The binder covers a largely hydrophobic surface of a polyketide cyclase from Bacillales, where helices, strands and loops present aromatic and aliphatic side chains with polar groups among them. The binder is a 74-residue minibinder of three helices. Every structure and every effect on binding described here is computed, not measured.

Target sequence: MNGKEIYQVWMNAWNKDISILHDITDENCTVHQAKTEGKDSDSTKGVKALMDVVESAKYYFENVQMSPVVQPIAEGDYVSARWNFKGSYNGNMEGARAEKGKHVSFDGTDIFRIKNGKIKDYWVSSDVIDFMNQLEAF

Starting binder: GLTEEEEEEEMKEALRQVRSLLEFAKPFGGSSQELLEFASLVFERFIRSVDPNFPSFREFLRELIRIVYEFVSR

In silico complex, binder last:
């Protein structure tokens, strides 16, 4: 499966069926995060790591819909896209002052590294200030 | 007003909310600069939410700084 096809499966995992990630994820897949806790490489790996990304977001939002803003671009072992996330806030974030039901929409960019037709690495950067402002986090 | 116990609980709740907000931002990534800016905005919101005349304000400030510092330095 090429990088663009894998990216489409990633969108379908968000929008339809998270379990399809089992088919496209390397057993040692690493989700790379910004250096806050500093523990991405010593923590969860494999399909669980990617499922946690999706499940963590869905813990706070209902009716989540992911869509490409910039269609996936593939070069060598890498695929990247700019995406839009939409969802309805469910009130579960302590400290956020937005009301339950608040519609949010924000963009980000991610990169997958593909090896042997499977996701081996994931990086994401999103518009955090915009997103948290919509949740009235500050 | 509030009793000393009620004020301390209010400060503990504020610190819990700060930690929750910062931990939530982590899985969505962002550049180091964006995360620093967010942490600064959270700090500013919460330092203003507590009366500086509370007997425990100094400890609250120290804990708030520690939580924000840990977030930005990792």
């Amino acid at each position: 499966m090429n990088g663009k096809e894998i990216y489409q499966v990633w969108m379908n995992a968000w929008n339809k069926d998270i379990s399809i990630l089992h088919d496209i994820t390397d057993e040692n897949c690493t989700v790379h995060q910004a250096k806050t806790e500093g523990k991405d490489s010593d923590s969860t790996k494999g399909v669980k790591a990617l499922m946690d990304v999706v499940e963590s977001a869905k813990y706070y939002f209902e009716n989540v819909q992911m869509s490409p803003v910039v269609q996936p671009i593939a070069e060598g072992d890498y695929v990247s896209a700019r995406w839009n996330f939409k969802g309805s806030y469910n009130g579960n974030m302590e400290g956020a002052r937005a009301e339950k039901g608040k519609h949010v929409s924000f963009d980000g960019t991610d990169i997958f590294r593909i090896k042997n037709g499977k996701i081996k690495d994931y990086w994401v950067s999103s518009d955090v200030i915009d997103f948290m402002n919509q949740l009235e986090a500050f | 007003g509030l009793t000393e116990e009620e004020e301390e609980e209010e400060m503990k709740e504020a610190l819990r909310q700060v930690r929750s907000l910062l931990e939530f931002a982590k899985p969505f990534g962002g550049s180091s600069q964006e995360l620093l800016e967010f942490a600064s905005l959270v700090f500013e919101r919460f330092i203003r939410s507590v009366d500086p005349n509370f007997p425990s304000f100094r400890e609250f400030l120290r804990e708030l700084i520690r939580i924000v510092y840990e977030f930005v330095s990792r």

Each variant is made from the best design so far, the parent sequence, and compared with it. Mutations are always in the binder, and the residues they touch are the target's.

## Variant 1: positions 37 and 41

Problem: In the binder's second helix, Glu37 rests against Ile129 and Leu41 against Phe138. What follows from changing glutamate 37 to valine and leucine 41 to glutamate?

Solution: The modelled interaction gets much weaker, with no reliable placement of the binder. A charge beside Phe138 may be costly, and valine favors helices less, but their effects cannot be separated.

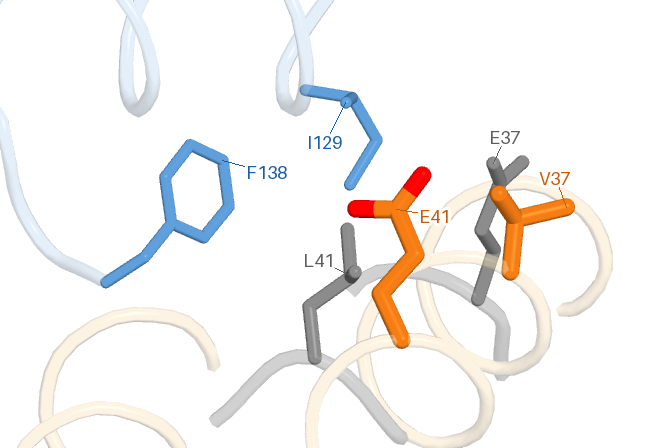
Leucine 41 to glutamate and glutamate 37 to valine near Ile129 and Phe138, with old side chains gray, new ones orange and target residues blue. The close-ups each come from a single predicted structure, whose polar contacts are dashed; the description keeps to bonds found in a majority of the models.

## Variant 2: positions 20, 26, 42 and 45

Problem: In the first helix, Ser20 hydrogen-bonds to the Glu94 backbone and Lys26 touches Gln33. In the second, Val42 grazes Ala137 and Phe138, while Arg45 hydrogen-bonds to the Gly95 and Ala137 backbones. What if we change serine 20 to arginine, lysine 26 to glutamate, valine 42 to proline and arginine 45 to lysine?

Solution: The result is a far weaker modelled interaction and an uncertain pose. Proline, which disrupts helices, is one suspect among the four.

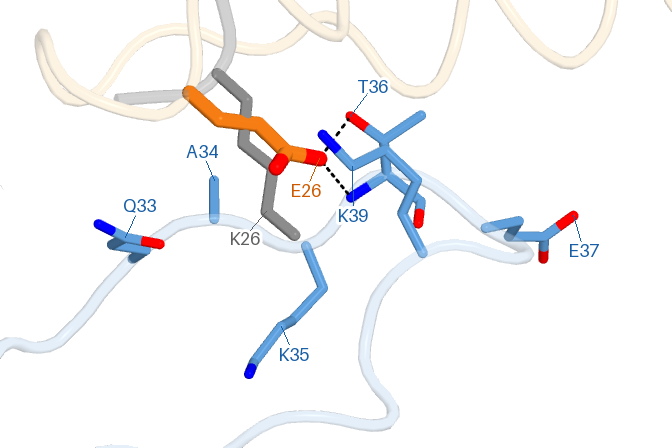
Lysine 26 to glutamate, beside target residues Gln33 through Glu37.

## Variant 3: positions 20, 24, 28 and 45

Problem: In the first helix, Phe24 lies against Tyr60, Phe61, Met93, Phe131 and Met132, and Phe28 against Ala57, Phe106 and Phe131. Ser20 and Arg45 bond to target loops. How does the binder fare with serine 20 to tyrosine, phenylalanine 24 to alanine, phenylalanine 28 to isoleucine and arginine 45 to tryptophan?

Solution: The modelled interaction weakens sharply, and no dependable pose emerges. Removing both rings plausibly leaves hydrophobic space unfilled, though the other mutations may contribute.

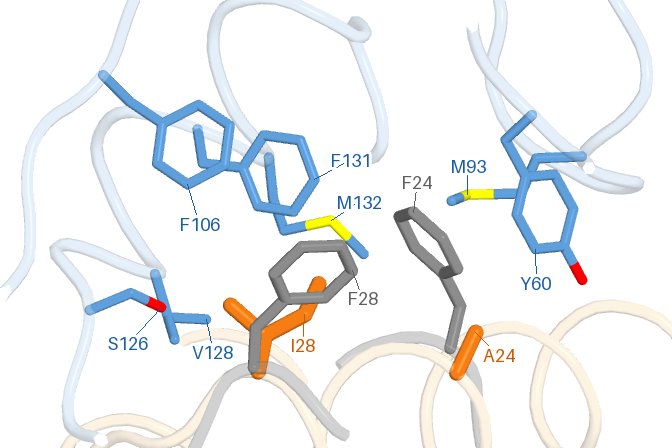
Phenylalanine 28 to isoleucine and phenylalanine 24 to alanine, superimposed on the parent pose near Tyr60, Phe106 and Phe131.

## Variant 4: positions 27, 30, 41 and 70

Problem: Pro27 and the loop residue Gly30 brush the strand at Val124, Leu41 meets Phe138, and Glu70 has no steady partner. What comes of proline 27 to leucine, glycine 30 to aspartate, leucine 41 to histidine and glutamate 70 to aspartate?

Solution: The modelled interaction gets weaker. Leu27 reaches Ser56 and His41 still meets Phe138, but Asp30 keeps only a light touch on Val124. The loop may prefer a flexible glycine, although no mutation is isolated.

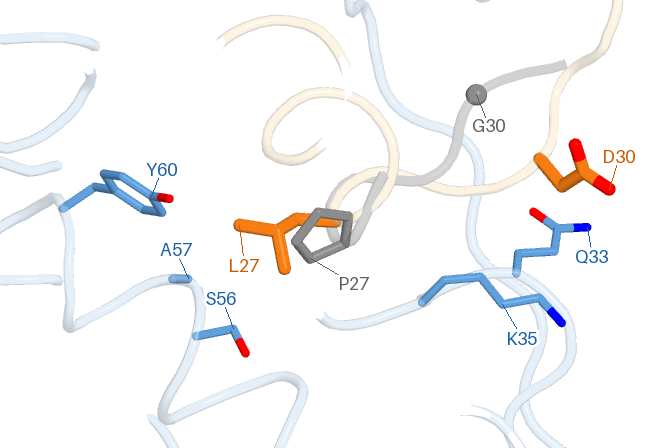
Glycine 30 to aspartate and proline 27 to leucine near Gln33, Ser56 and Tyr60, with the parent superimposed on the variant's pose.

## Variant 5: position 38

Problem: From the second helix, Phe38 contacts Val128, Met132, Ala137 and Phe138. What does phenylalanine 38 to leucine do?

Solution: It makes the modelled interaction much weaker, leaving the binder's position unresolved. Leucine is also hydrophobic, so the likely issue is how well this part of the helix fills the patch.

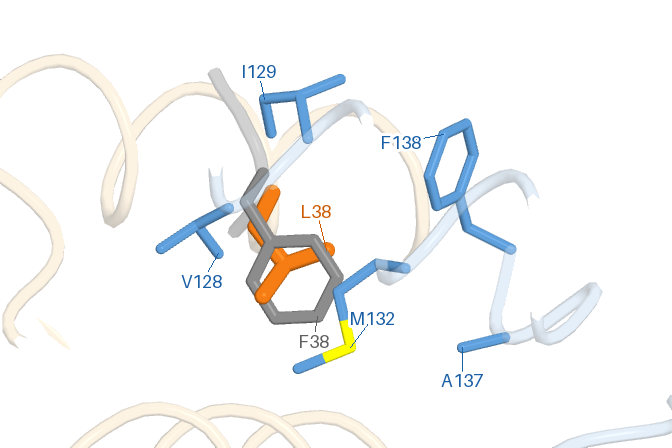
Phenylalanine 38 to leucine, facing Val128, Met132, Ala137 and Phe138.

## Variant 6: position 71

Problem: Phe71, in the third helix, only skims Lys35 and Thr36. What is the effect of phenylalanine 71 to histidine?

Solution: The modelled interaction becomes far weaker, without a trustworthy pose. Such light contacts do not explain this; the hydrophobic ring may support the binder's own fold.

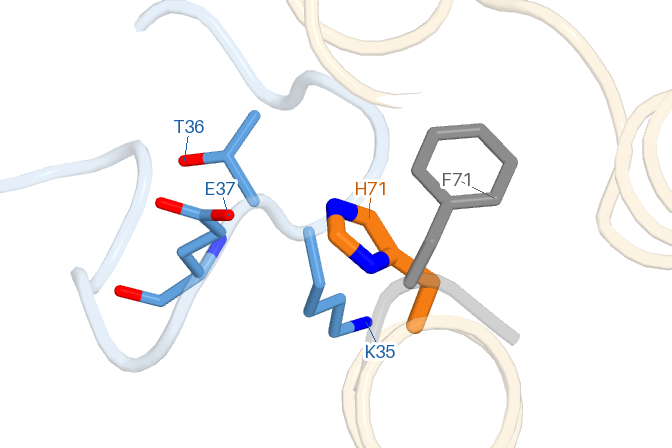
Phenylalanine 71 to histidine, near Lys35, Thr36 and Glu37.

## Variant 7: positions 24 and 74

Problem: Phe24 sits in the hydrophobic cluster around Tyr60 and Met93, and the terminal Arg74 lightly touches Lys35 and Thr36. What happens with phenylalanine 24 to methionine and arginine 74 to glutamine?

Solution: The modelled interaction gets stronger, and this variant becomes the parent sequence. Met24 keeps Tyr60 and Met93 but loses the ring's other partners, while Gln74 also brushes Glu37. Methionine's flexibility could help, as could removing a positive charge near Lys35.

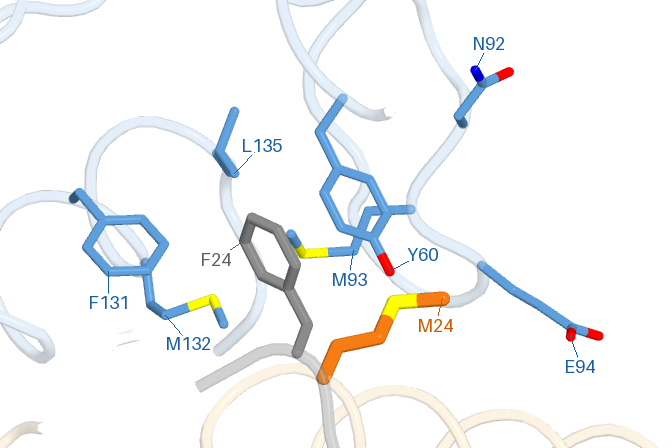
Phenylalanine 24 to methionine, among Tyr60, Met93, Phe131 and Met132.

## Variant 8: positions 21 and 45

Problem: Leu21, in the first helix, contacts Met93, Gly95 and Ala137, and Arg45 bonds to the backbones of the latter two. Where do leucine 21 to isoleucine and arginine 45 to leucine lead?

Solution: They give a much weaker modelled interaction and no credible pose. Leucine cannot make arginine's side-chain hydrogen bonds, and isoleucine branches closer to the backbone; either could matter.

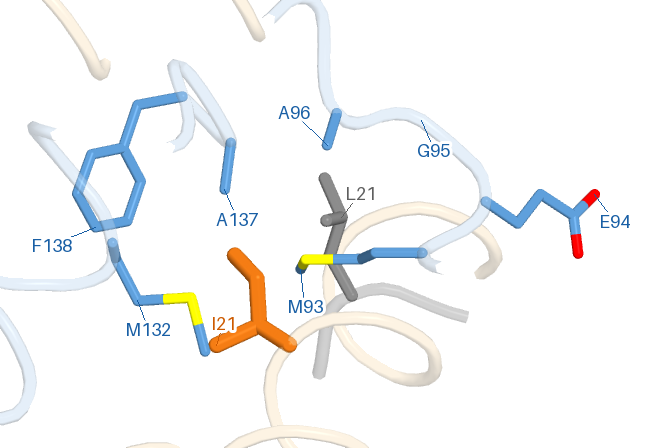
Leucine 21 to isoleucine, near Met93, Gly95 and Ala137.

## Variant 9: position 27

Problem: Pro27, in the first helix, now lacks a steady target contact. What about proline 27 to isoleucine alone?

Solution: The modelled interaction strengthens, and the mutation is kept. Ile27 just reaches Ser56. The binder's Phe28 gains Phe61 but loses a backbone bond to Ser126, and its Glu34 gains Val128 and Ile129. Replacing proline probably lets the helix settle differently, so variant 4 may have suffered from its other mutations.

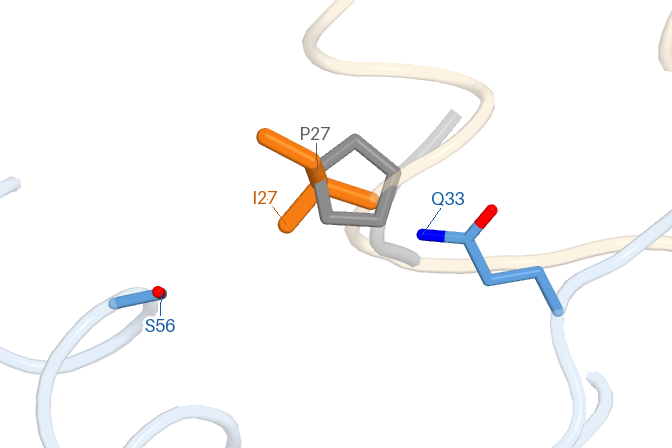
Proline 27 to isoleucine, beside Gln33 and Ser56.

## Variant 10: position 45

Problem: Arg45 bonds to the Gly95 and Ala137 backbones and touches Phe138, but lies near the similarly charged Arg97. How does arginine 45 to isoleucine turn out?

Solution: The modelled interaction gets far weaker, and the pose is uncertain. Any relief of repulsion is apparently outweighed, perhaps because this site suits a long side chain with a polar tip.

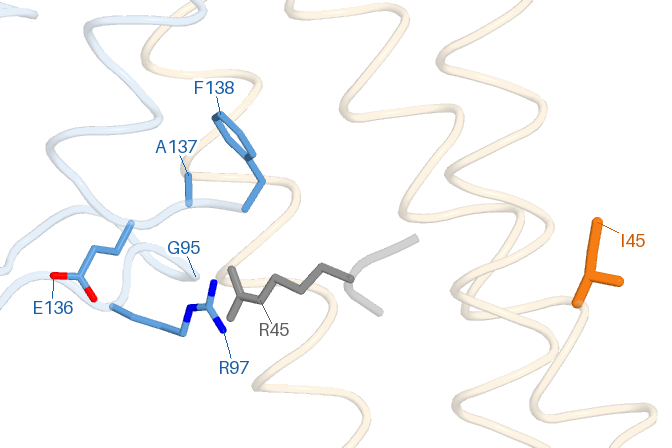
Arginine 45 to isoleucine, superimposed on the parent pose near Gly95, Arg97, Ala137 and Phe138.

## Variant 11: position 20

Problem: Ser20 rests on Glu94 and hydrogen-bonds to its backbone. What results from serine 20 to methionine?

Solution: A much weaker modelled interaction results. The binder shifts, Met20 lodges among Met93, Gly95, Ala96, Met132, Leu135 and Ala137, and the binder's Leu21 moves toward Val128 and Met132. Despite the added packing, the hydrogen bond is gone. A small polar residue seems to suit this loop, consistent with the earlier arginine and tyrosine variants.

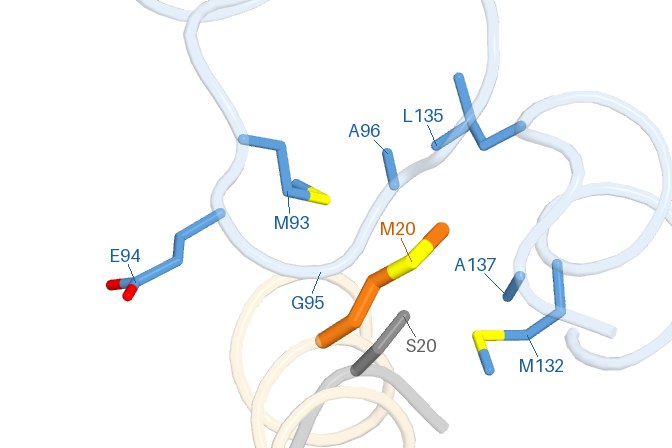
Serine 20 to methionine near Met93, Glu94 and Met132, with the parent superimposed on the variant's pose.

## Variant 12: positions 38 and 42

Problem: Phe38 now contacts Ile129, Met132, Ala137 and Phe138, while Val42 grazes Ala137. What do phenylalanine 38 to isoleucine and valine 42 to leucine do together?

Solution: The modelled interaction is essentially unchanged, and the parent sequence stays. Ile38 meets Val128, Ile129, Met132 and Phe138, and Leu42 reaches Phe138. A ring at 38 is therefore not indispensable. The larger neighbor may compensate, though isoleucine's shape and the newer parent also distinguish this from variant 5.

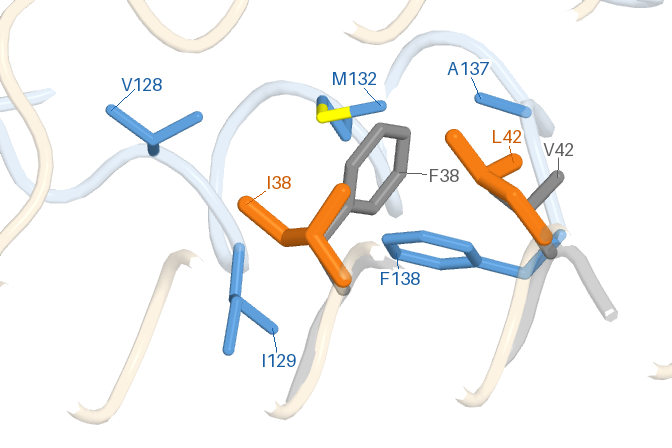
Phenylalanine 38 to isoleucine and valine 42 to leucine, near Ile129, Met132 and Phe138.

## Variant 13: position 35

Problem: Leu35, in the second helix, leans on Thr36. What follows from leucine 35 to glycine?

Solution: The modelled interaction weakens. Gly35 has no steady partner, and the binder's Phe71 also loses Thr36. Glycine removes packing and probably loosens the helix.

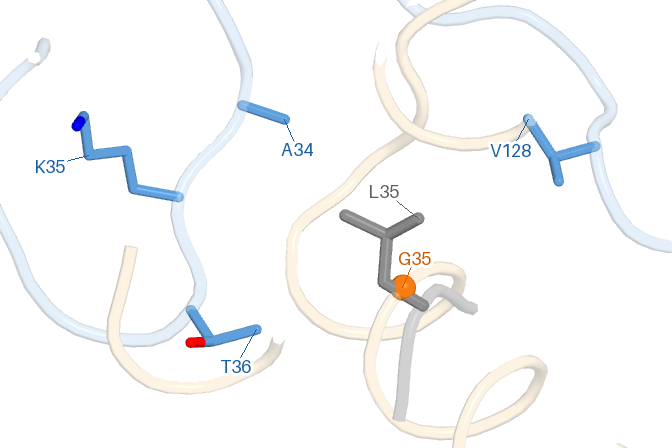
Leucine 35 to glycine, near Ala34, Lys35, Thr36 and Val128.

## Variant 14: position 21

Problem: Leu21 lies against Met93, Gly95 and Ala137. What does leucine 21 to phenylalanine bring?

Solution: It brings a stronger modelled interaction and a new parent sequence. The binder shifts, placing Phe21 on Val128 and Met132, where a broad ring likely fits well. The binder's Gln17 gains a hydrogen bond to the Gly95 backbone and its Ser20 meets Met93, although its Phe28 leaves Tyr60 and Phe61.

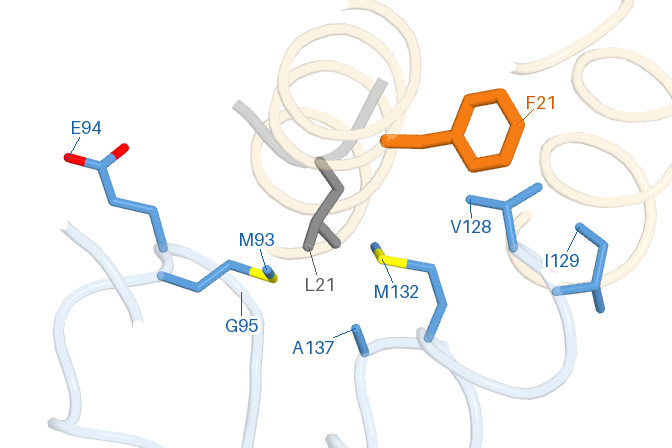
Leucine 21 to phenylalanine, near Met93, Gly95, Val128 and Met132.

## Variant 15: position 45

Problem: In the shifted pose, Arg45 has lost its hydrogen bonds and remains near Arg97. How does arginine 45 to methionine compare?

Solution: The modelled interaction gets much weaker. Met45 reaches Phe138, while the binder's Val42 loses that residue and its Phe38 loses Ala137. The contacts do not explain so large a drop, and lost hydrogen bonds to the target cannot be the whole story at this position.

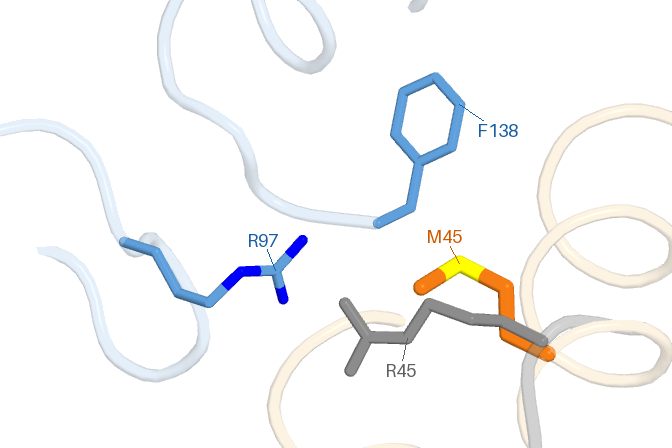
Arginine 45 to methionine, beside Arg97 and Phe138.

## Variant 16: positions 2, 8, 26 and 49

Problem: The backbone of Lys26 hydrogen-bonds to Gln33, while Leu2, Glu8 and Ser49 have no steady target partners. What comes of leucine 2 to phenylalanine, glutamate 8 to arginine, lysine 26 to arginine and serine 49 to glutamate?

Solution: The modelled interaction gets stronger, and all four mutations are kept. Arg26 rests on Thr36 and hydrogen-bonds to Ser56, and the binder's Glu23 gains Tyr60. Arginine's reach is a plausible cause, but the other three, still without steady contacts, could act indirectly.

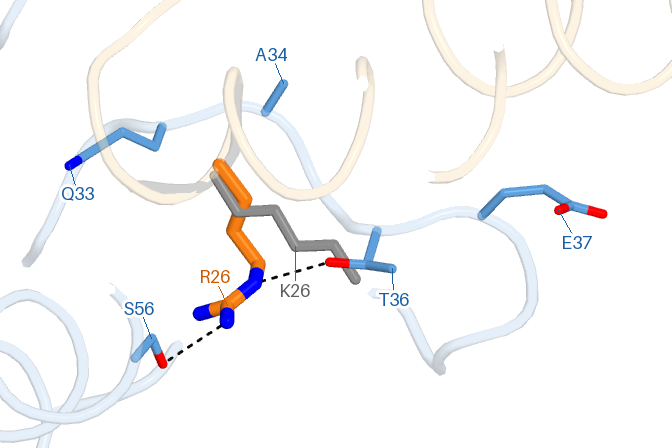
Lysine 26 to arginine, near Gln33, Thr36 and Ser56.

## What the target wants

Variant 16 is the best design overall, with a confidently predicted interface and a far stronger modelled interaction than the start. It combines the mutations of variants 7, 9, 14 and 16.

Final binder: GFTEEEEREEMKEALRQVRSFLEMARIFGGSSQELLEFASLVFERFIREVDPNFPSFREFLRELIRIVYEFVSQ

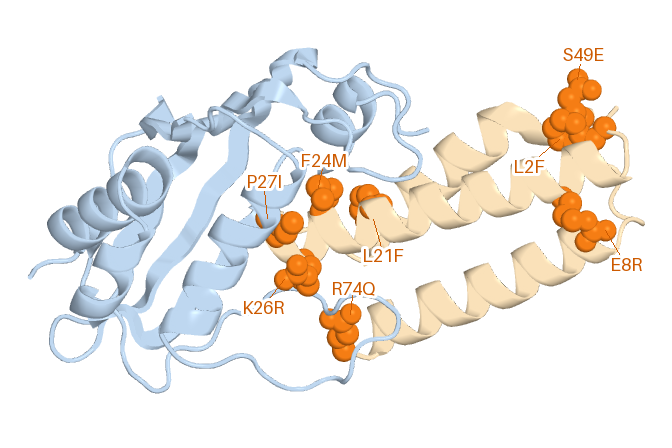
The final complex, with the target pale blue, the binder pale orange and side chains that differ from the start as orange spheres.

The predictions favor a well-fitted hydrophobic center. In the binder's first helix, Phe21 covers the target's Val128 and Met132, Met24 lies between Tyr60 and Met93, and Ile27 meets Ser56, Ala57 and Tyr60. The binder's Phe28 reaches Phe85, Phe106 and Phe131, with its backbone bonded to Ser126. In the second helix, hydrophobic residues at 38, 41 and 42 gather around the target's Phe138.

Around that center, the predictions favor polar side chains: the binder's Gln17 and small Ser20 bond to the target backbone at Gly95 and Glu94, its Arg26 to Ser56, and its Gln74 to the Lys35 backbone. They also favor keeping the binder's Arg45 and Phe71, although target contacts explain neither well. They disfavor methionine at 20, glycine at 35, leucine alone at 38, isoleucine or methionine at 45, and histidine at 71.